Mutations in an antibody Fv against Bacillus subtilis YkvR

The target was the uncharacterized protein YkvR: MKTLRLNNVTLEMAAYQEESEPKRKIAFTLNVTSETYHDIAVLLYEKTFNVEVPERDLAFRGEMTNYSTSLTNLYEPGAVSEFYIEITEIDKNADS

The starting Fv was: VH: QITLKESGPTLVKPTQTLTLTCTFSGFSLTTVGMGVSWIRQPPGKALEWLASIYWNDDKKYNPSLKSRLTVTKDTSKNQVVLTMTNMDPVDTATYYCARADEFVIDYWGQGTLVTVSS VL: DIQMTQSPSSLSTSVGDRVTITCRASQDIDDNLAWYQQKPGKAPKLLIYDATTLQSGVASRFSGSGSGTDFTFTISSLQPEDVATYFCQQYLTLPLTFGQGTKLEIK

Predicted starting complex, target first:
Amino acid sequence: MKTLRLNNVTLEMAAYQEESEPKRKIAFTLNVTSETYHDIAVLLYEKTFNVEVPERDLAFRGEMTNYSTSLTNLYEPGAVSEFYIEITEIDKNADS
Amino acid sequence: QITLKESGPTLVKPTQTLTLTCTFSGFSLTTVGMGVSWIRQPPGKALEWLASIYWNDDKKYNPSLKSRLTVTKDTSKNQVVLTMTNMDPVDTATYYCARADEFVIDYWGQGTLVTVSS
Amino acid sequence: DIQMTQSPSSLSTSVGDRVTITCRASQDIDDNLAWYQQKPGKAPKLLIYDATTLQSGVASRFSGSGSGTDFTFTISSLQPEDVATYFCQQYLTLPLTFGQGTKLEIK
Repeated sequence: MKTLRLNNVTLEMAAYQEESEPKRKIAFTLNVTSETYHDIAVLLYEKTFNVEVPERDLAFRGEMTNYSTSLTNLYEPGAVSEFYIEITEIDKNADS
Repeated sequence: QITLKESGPTLVKPTQTLTLTCTFSGFSLTTVGMGVSWIRQPPGKALEWLASIYWNDDKKYNPSLKSRLTVTKDTSKNQVVLTMTNMDPVDTATYYCARADEFVIDYWGQGTLVTVSS
Repeated sequence: DIQMTQSPSSLSTSVGDRVTITCRASQDIDDNLAWYQQKPGKAPKLLIYDATTLQSGVASRFSGSGSGTDFTFTISSLQPEDVATYFCQQYLTLPLTFGQGTKLEIK
């Protein structure tokens, strides 16, 4: 598993892929439990991130451009939901 | 049981457009993380990834071929279609469709040989 | 693009022998590596993913090891049905890239 930091929050990715064209993008999955769900959901609600993947020597400012999750019932103890996320690098000096 | 099958023409003339259909069963492109990839193998050469399409309609293309490739899906029919324009004899290969489970290609079709010649 | 180089390109050995095939990535791919078996005239079959994880339903004589740039695929005791071409594939970065394959034959 690879370590991910989003806005200084450390996460462990279950799966990970990169692409660099047309823009730098990472795609990854997180295994989310009933105990971690709230903190992860609050974090992802920020929508834009300082992204670091130390094992890849990768750092950039990005926006979440894709987000999907199984609608697994996390109310049950021990249940795990998979979150699929893509974060794309934000263009420098864009008018936003 | 997961199966995939490629169908389409086996002989194409140079400059024509190739259209291949992948029909699959045992999984759905409504499932988070599921995708279909197209891969080809020229005779005696390494496999080459062409394109992938995912459940959320995200499409990925090999940059070296992107201008010639289009991939689409019909989730209700369990089908994915690859279109490749301006075929050339060097494009002669066995073409495979395969399931992508997130980033791992785990089940392959039998492949179909496409020959491009005059 | 990440190039995948396999060694050897072909191998001929006896039933019961230990078989070792190597795969080298041109860049660090962590553990994002799969091994496939393709028997003549058949679809490729996934044997190993994440460098070391055996796919469900795959015989335990197959194994994988390595991370980073150097990976090894092993058949602990070669069986007659293992005659095939074996190839590695990286999936850390797009485009996805494959090794050229290793043809395995029985003496």

The site lay mainly on strands, taking in A15 to E19, K25 to T29, N66 to T69 and E82 to E86, along with K2 and the helical R56. In the starting complex, H:F103 rested on A15, Y16, Q17, A27, F28 and Y84, while CDR-L3 made backbone hydrogen bonds with E18. Binder residues carry H: or L: for the heavy or light chain, target residues have no prefix, and numbering is sequential along each chain. All the complexes were modeled, and the binding outcomes were predicted from them rather than measured.

1. L:D28E, in CDR-L1, made no appreciable difference to predicted binding. Both residues held R56 through a backbone hydrogen bond, which would gain little from an extra methylene in the side chain. The starting design remained the running best.

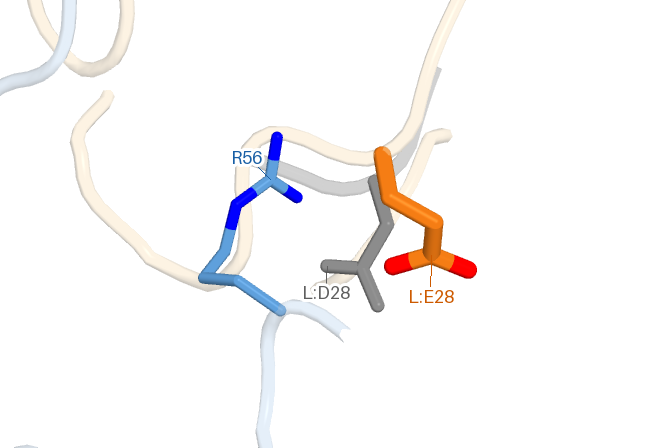
L:D28E beside R56, with the old side chain in gray, the new one in orange and the target in blue. Only one of the repeated predictions is pictured each time, with dashes for its possible hydrogen bonds; only those that persist from model to model count as bonds in the text.

2. In the modeled complex, the CDR-H3 mutant H:E102Q bound about as favorably as the running best. The glutamate had sat close to the like-charged E82, whereas glutamine hydrogen-bonded to E82 and T29 and packed against T29. Neutralizing the charge was apparently not enough, and the mutation was not kept.

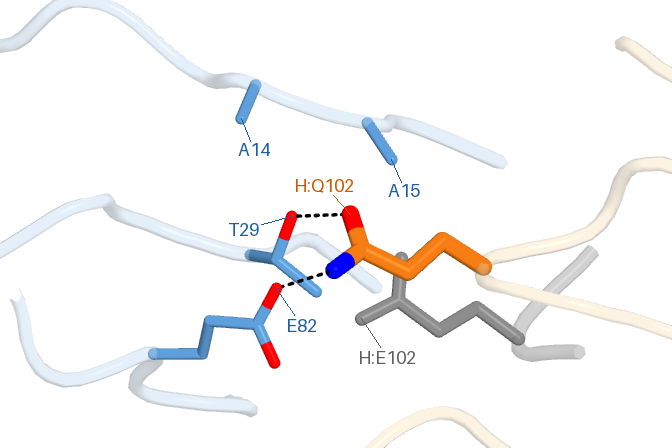
H:E102Q with A14, A15, T29 and E82.

3. Together, H:V32I, H:W55F and L:L94W enhanced predicted affinity. In CDR-H1, isoleucine extended the packing from S68 to T69 and S70, and in CDR-H2, phenylalanine retained the contacts with S68 and Y84. In CDR-L3, tryptophan stayed on Q17 and E19 but exchanged the backbone bond with E18 for a hydrogen bond to Q17. This mutant could not apportion the credit, and all three mutations entered the running best.

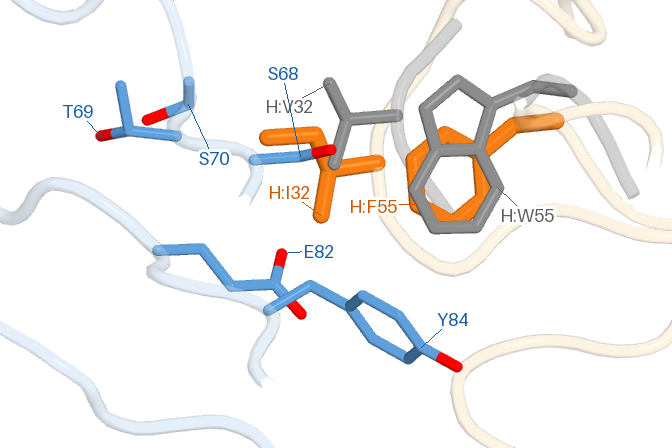
H:V32I and H:W55F with S68, T69, S70, E82 and Y84.

4. The computed effect of the reversion H:I32V was that binding got neither stronger nor weaker. In this background valine covered S68, T69 and S70, as isoleucine had, and also reached E82 and Y84. The extra methyl group was therefore probably not the main source of the previous gain. H:I32 stayed.

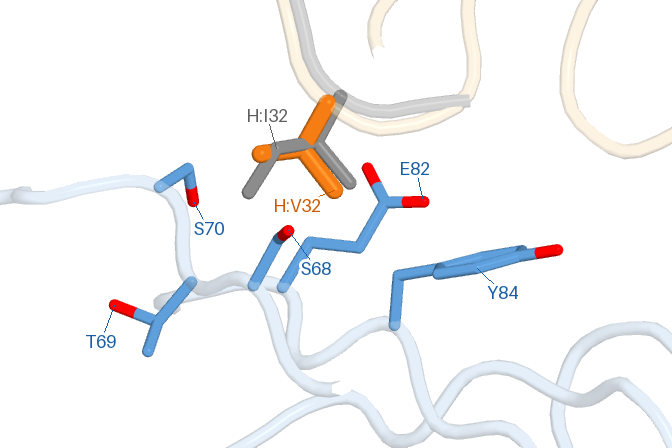
H:I32V among S68, T69, S70, E82 and Y84.

5. With H:F55H, H:E102V and L:W94Y, the interface was predicted to bind much as before. Histidine kept Y84 and hydrogen-bonded to S68, and tyrosine reproduced the tryptophan's contacts with Q17 and E19. Valine removed the charge near E82 but gave up the glutamate's packing on A15 and T29 and its hydrogen bond to T29. Gains and losses may have canceled, and none of the three was retained.

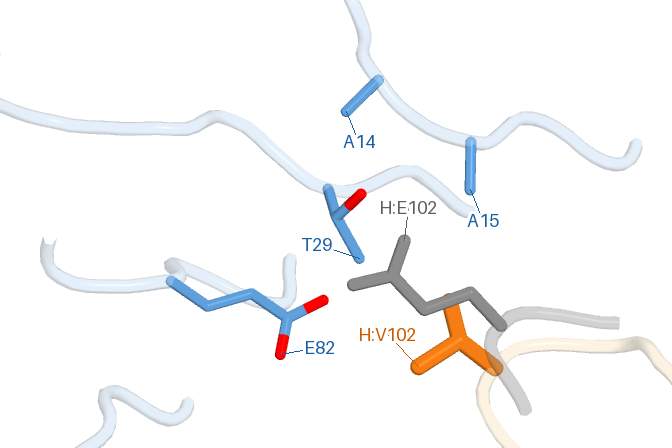
H:E102V with A14, A15, T29 and E82.

6. When L:D28Y was made, the Fv was expected to bind worse. In the running best, this aspartate had acquired a salt bridge to R56, and tyrosine preserved only the backbone hydrogen bond. L:W94 also lost its bond to Q17. The missing charge pair was a plausible cause, though the ring's bulk may have contributed. The aspartate was kept.

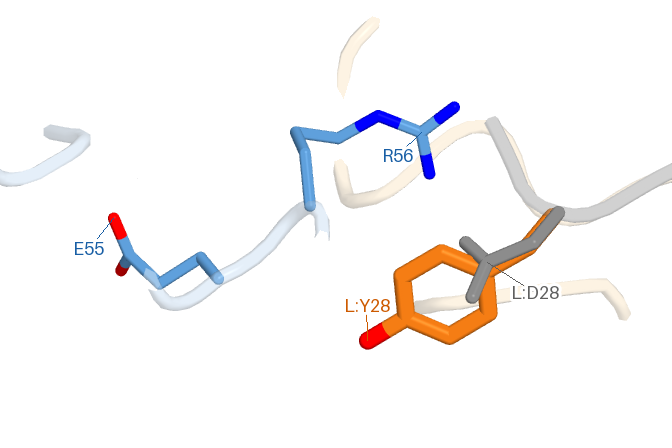
L:D28Y beside E55 and R56.

7. H:N56L, in CDR-H2, made the Fv bind worse in the prediction. Asparagine had only grazed N66, Y84 and E86. Leucine packed on Y84, but H:F55 came off S68, L:W94 lost its bond to Q17, and H:D101 approached the like-charged E82. Those shifts may have outweighed the new hydrophobic contact, and the mutation was dropped.

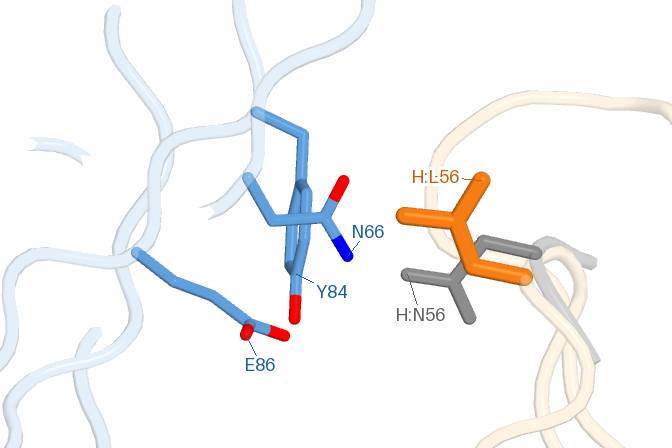
H:N56L with N66, Y84 and E86.

8. In the modeled complex, H:E102Y bound more favorably than the running best, and replaced it. Glutamate had contacted A15 and T29 while sitting near the acidic E82. Tyrosine packed on T29, E82 and Y84 and hydrogen-bonded to E82, with no contact changes elsewhere. Since glutamine had removed the charge and bonded to E82 without benefit, albeit in an earlier background, the ring's broader packing probably mattered.

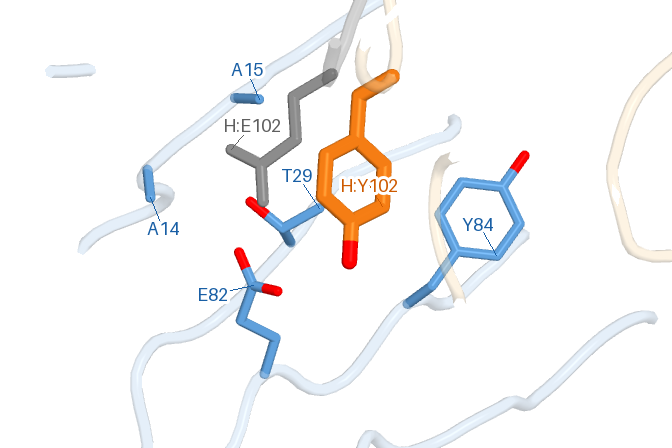
H:E102Y among A14, A15, T29, E82 and Y84.

9. The combination of H:I32T, L:I29D, L:L92Q and L:T93K greatly reduced predicted affinity and was discarded. Threonine kept S68 but lost T69, S70 and Y84. Glutamine preserved the packing on Y16 and the backbone bond with E18, while lysine traded a hydrogen bond to E18 for one to S20. L:D29, like the isoleucine, scarcely reached R56, but its neighbor L:D30 lost a salt bridge to K2. Position L:29 usually anchors CDR-L1 in the hydrophobic core, so a charge there may have disturbed the loop, although no single cause was isolated.

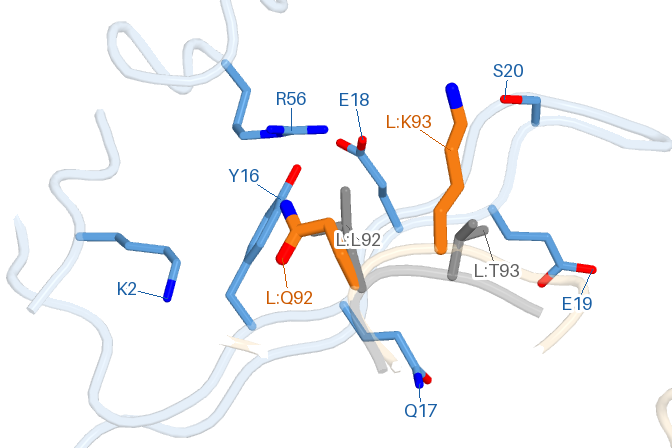
L:L92Q and L:T93K with K2, Y16 through S20, and R56.

10. The computed effect of H:I32V, H:Y102R, L:T93S and L:W94L was to leave binding about where it was. Arginine formed a salt bridge with E82 but lacked the tyrosine's packing on T29 and Y84, and leucine restored the backbone bond with E18. Meanwhile valine retained only T69, serine lost the threonine's bond to E18, and the salt bridges from L:D28 to R56 and L:D31 to K2 disappeared. These changes may have offset one another, and the running best stood.

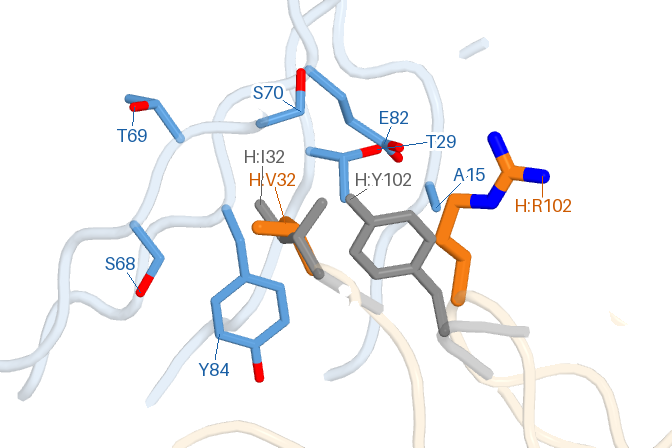
H:I32V and H:Y102R with A15, T29, S68 through S70, E82 and Y84.

11. With H:I32L, H:Y102R, L:N32E and L:W94L, the interface was predicted to bind slightly better. Arginine again paired with E82, and L:L94 regained its backbone bond with E18. This time H:L32 kept all the isoleucine's packing and added E82. In CDR-L1, glutamate replaced hydrogen bonds to K2 and the Y16 backbone with a salt bridge to K2. Fuller packing and the extra charge pair could explain the small edge, but neither was tested alone. All four mutations were carried forward.

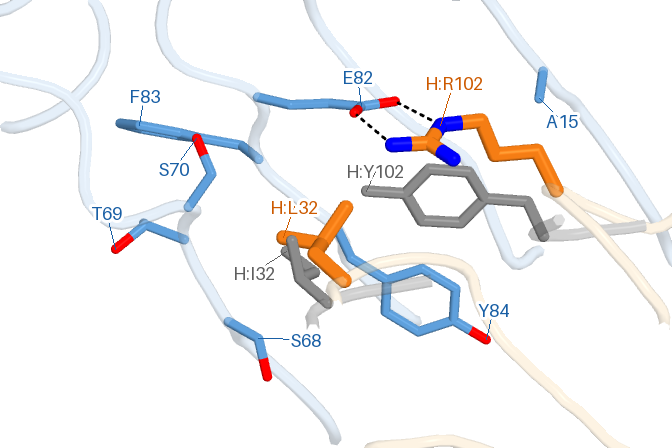
H:I32L and H:Y102R with A15, S68 through S70, and E82 through Y84.

12. When H:D58N was made in CDR-H2, the Fv was expected to bind about equally well. Aspartate had lain near the acidic E86, and the amide hydrogen-bonded to both E86 and N66, while H:R102 lost its packing on E82. As with H:E102Q, turning an apparent repulsion into hydrogen bonds brought no clear return. H:D58 remained.

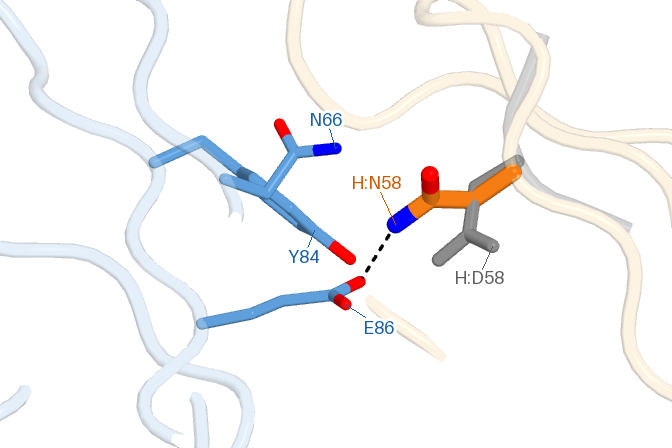
H:D58N beside N66, Y84 and E86.

13. H:K60R, also in CDR-H2, left predicted binding essentially unchanged. Lysine had formed salt bridges with E19 and E86. Arginine kept E86 and exchanged E19 for hydrogen bonds to Q17 and Y84, while staying near the like-charged K25. It looked like an even trade, and the lysine stayed.

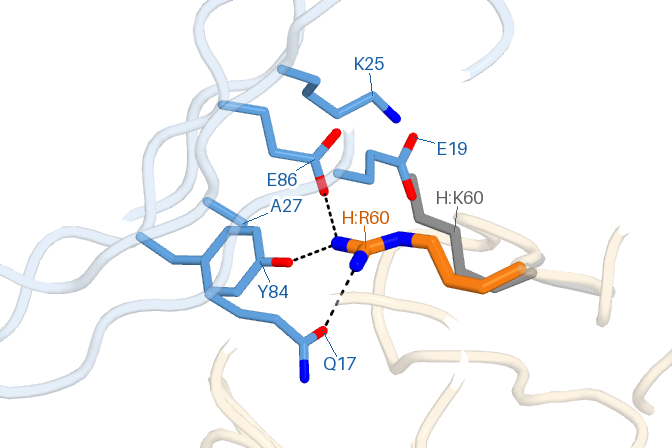
H:K60R among Q17, E19, K25, A27, Y84 and E86.

14. In the modeled complex, the mutant carrying H:L32I, L:Y91R and L:L94W bound less favorably than the running best. Isoleucine lost E82 and Y84, and tryptophan gained a bond to Q17 at the expense of E19 packing and the E18 backbone bond. Both residues had served in earlier running bests, which cast some suspicion on L:R91. Yet it kept the tyrosine's backbone hydrogen bond to Q17, so its contacts offered no explanation. The mutant was set aside.

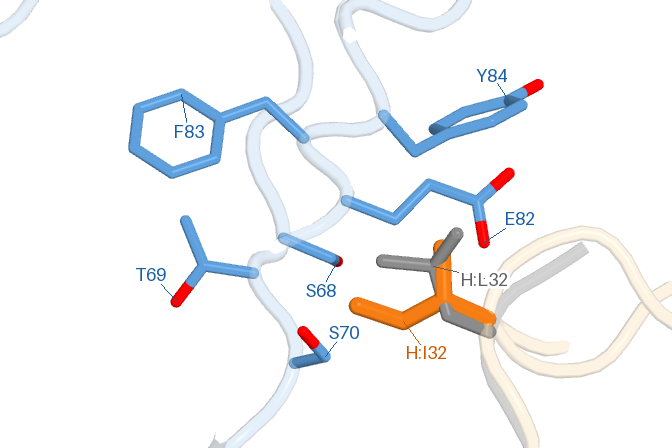
H:L32I with S68 through S70 and E82 through Y84.

15. Together, H:N56R, H:K60R, L:E32N and L:L94F were roughly neutral for predicted affinity. Where asparagine had hydrogen-bonded to N66, H:R56 packed on N66 and Y84, bonded to Y84 and paired with E86, while H:R60 kept the bridge to E19 but not to E86. L:N32 went back to hydrogen-bonding K2 and Y16, and phenylalanine stayed on Q17 and E19 without the E18 backbone bond. The interactions seemed merely redistributed, and none of the mutations was kept.

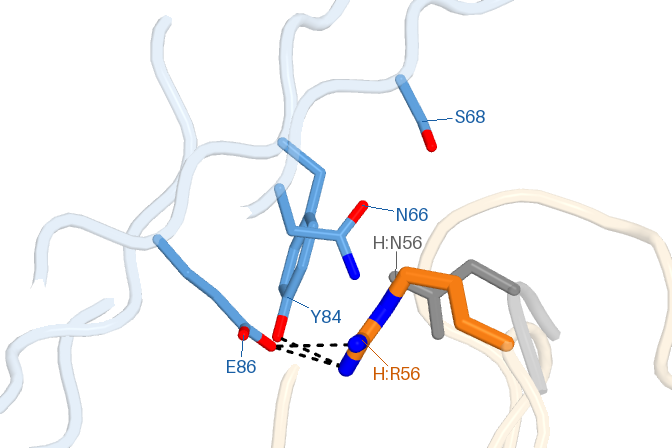
H:N56R with N66, S68, Y84 and E86.

The best design overall was mutant 11, which differed from the start by H:V32L, H:W55F, H:E102R and L:N32E. It was predicted to bind far better than the starting Fv, and its interface was modeled with confidence.

Its sequence was: VH: QITLKESGPTLVKPTQTLTLTCTFSGFSLTTLGMGVSWIRQPPGKALEWLASIYFNDDKKYNPSLKSRLTVTKDTSKNQVVLTMTNMDPVDTATYYCARADRFVIDYWGQGTLVTVSS VL: DIQMTQSPSSLSTSVGDRVTITCRASQDIDDELAWYQQKPGKAPKLLIYDATTLQSGVASRFSGSGSGTDFTFTISSLQPEDVATYFCQQYLTLPLTFGQGTKLEIK

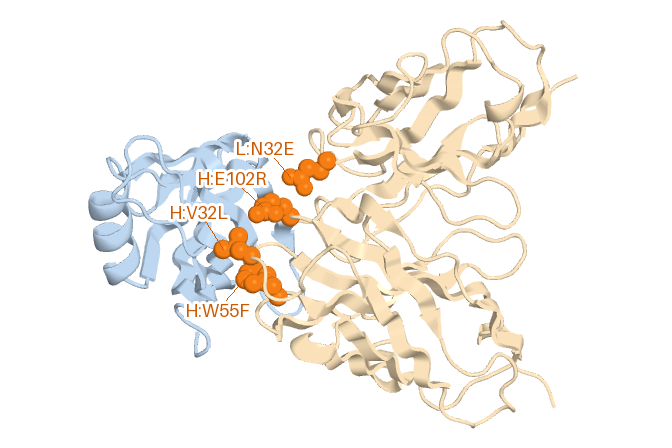
The whole final complex, with YkvR in pale blue, the Fv in pale orange and the side chains that differ from the start as orange spheres.

The predictions favored a heavy chain that laid nonpolar side chains across the strands around Y84: an aliphatic residue at H:32 over S68 to S70, a ring at H:55 against S68 and Y84, and H:F103, never varied, over A15 to Q17 and A27. At H:102 they favored a large side chain able to engage E82. Tyrosine gave the only gain from a single mutation, while the final arginine was tested only in combination.

On the light chain, they favored acidic CDR-L1 residues at L:28, L:30 and perhaps L:32, facing K2 and R56. CDR-L3 ran along Y16 to E19, held by backbone hydrogen bonds and the packing of L:L92 and L:94, where leucine or an aromatic residue was tolerated.

They argued against tyrosine at L:28 and leucine at H:56 and, less specifically, against the combinations that put polar or charged residues at H:32, L:29, L:91 and L:92. Simply swapping an acid for its amide near E82 or E86 added hydrogen bonds without improving predicted binding.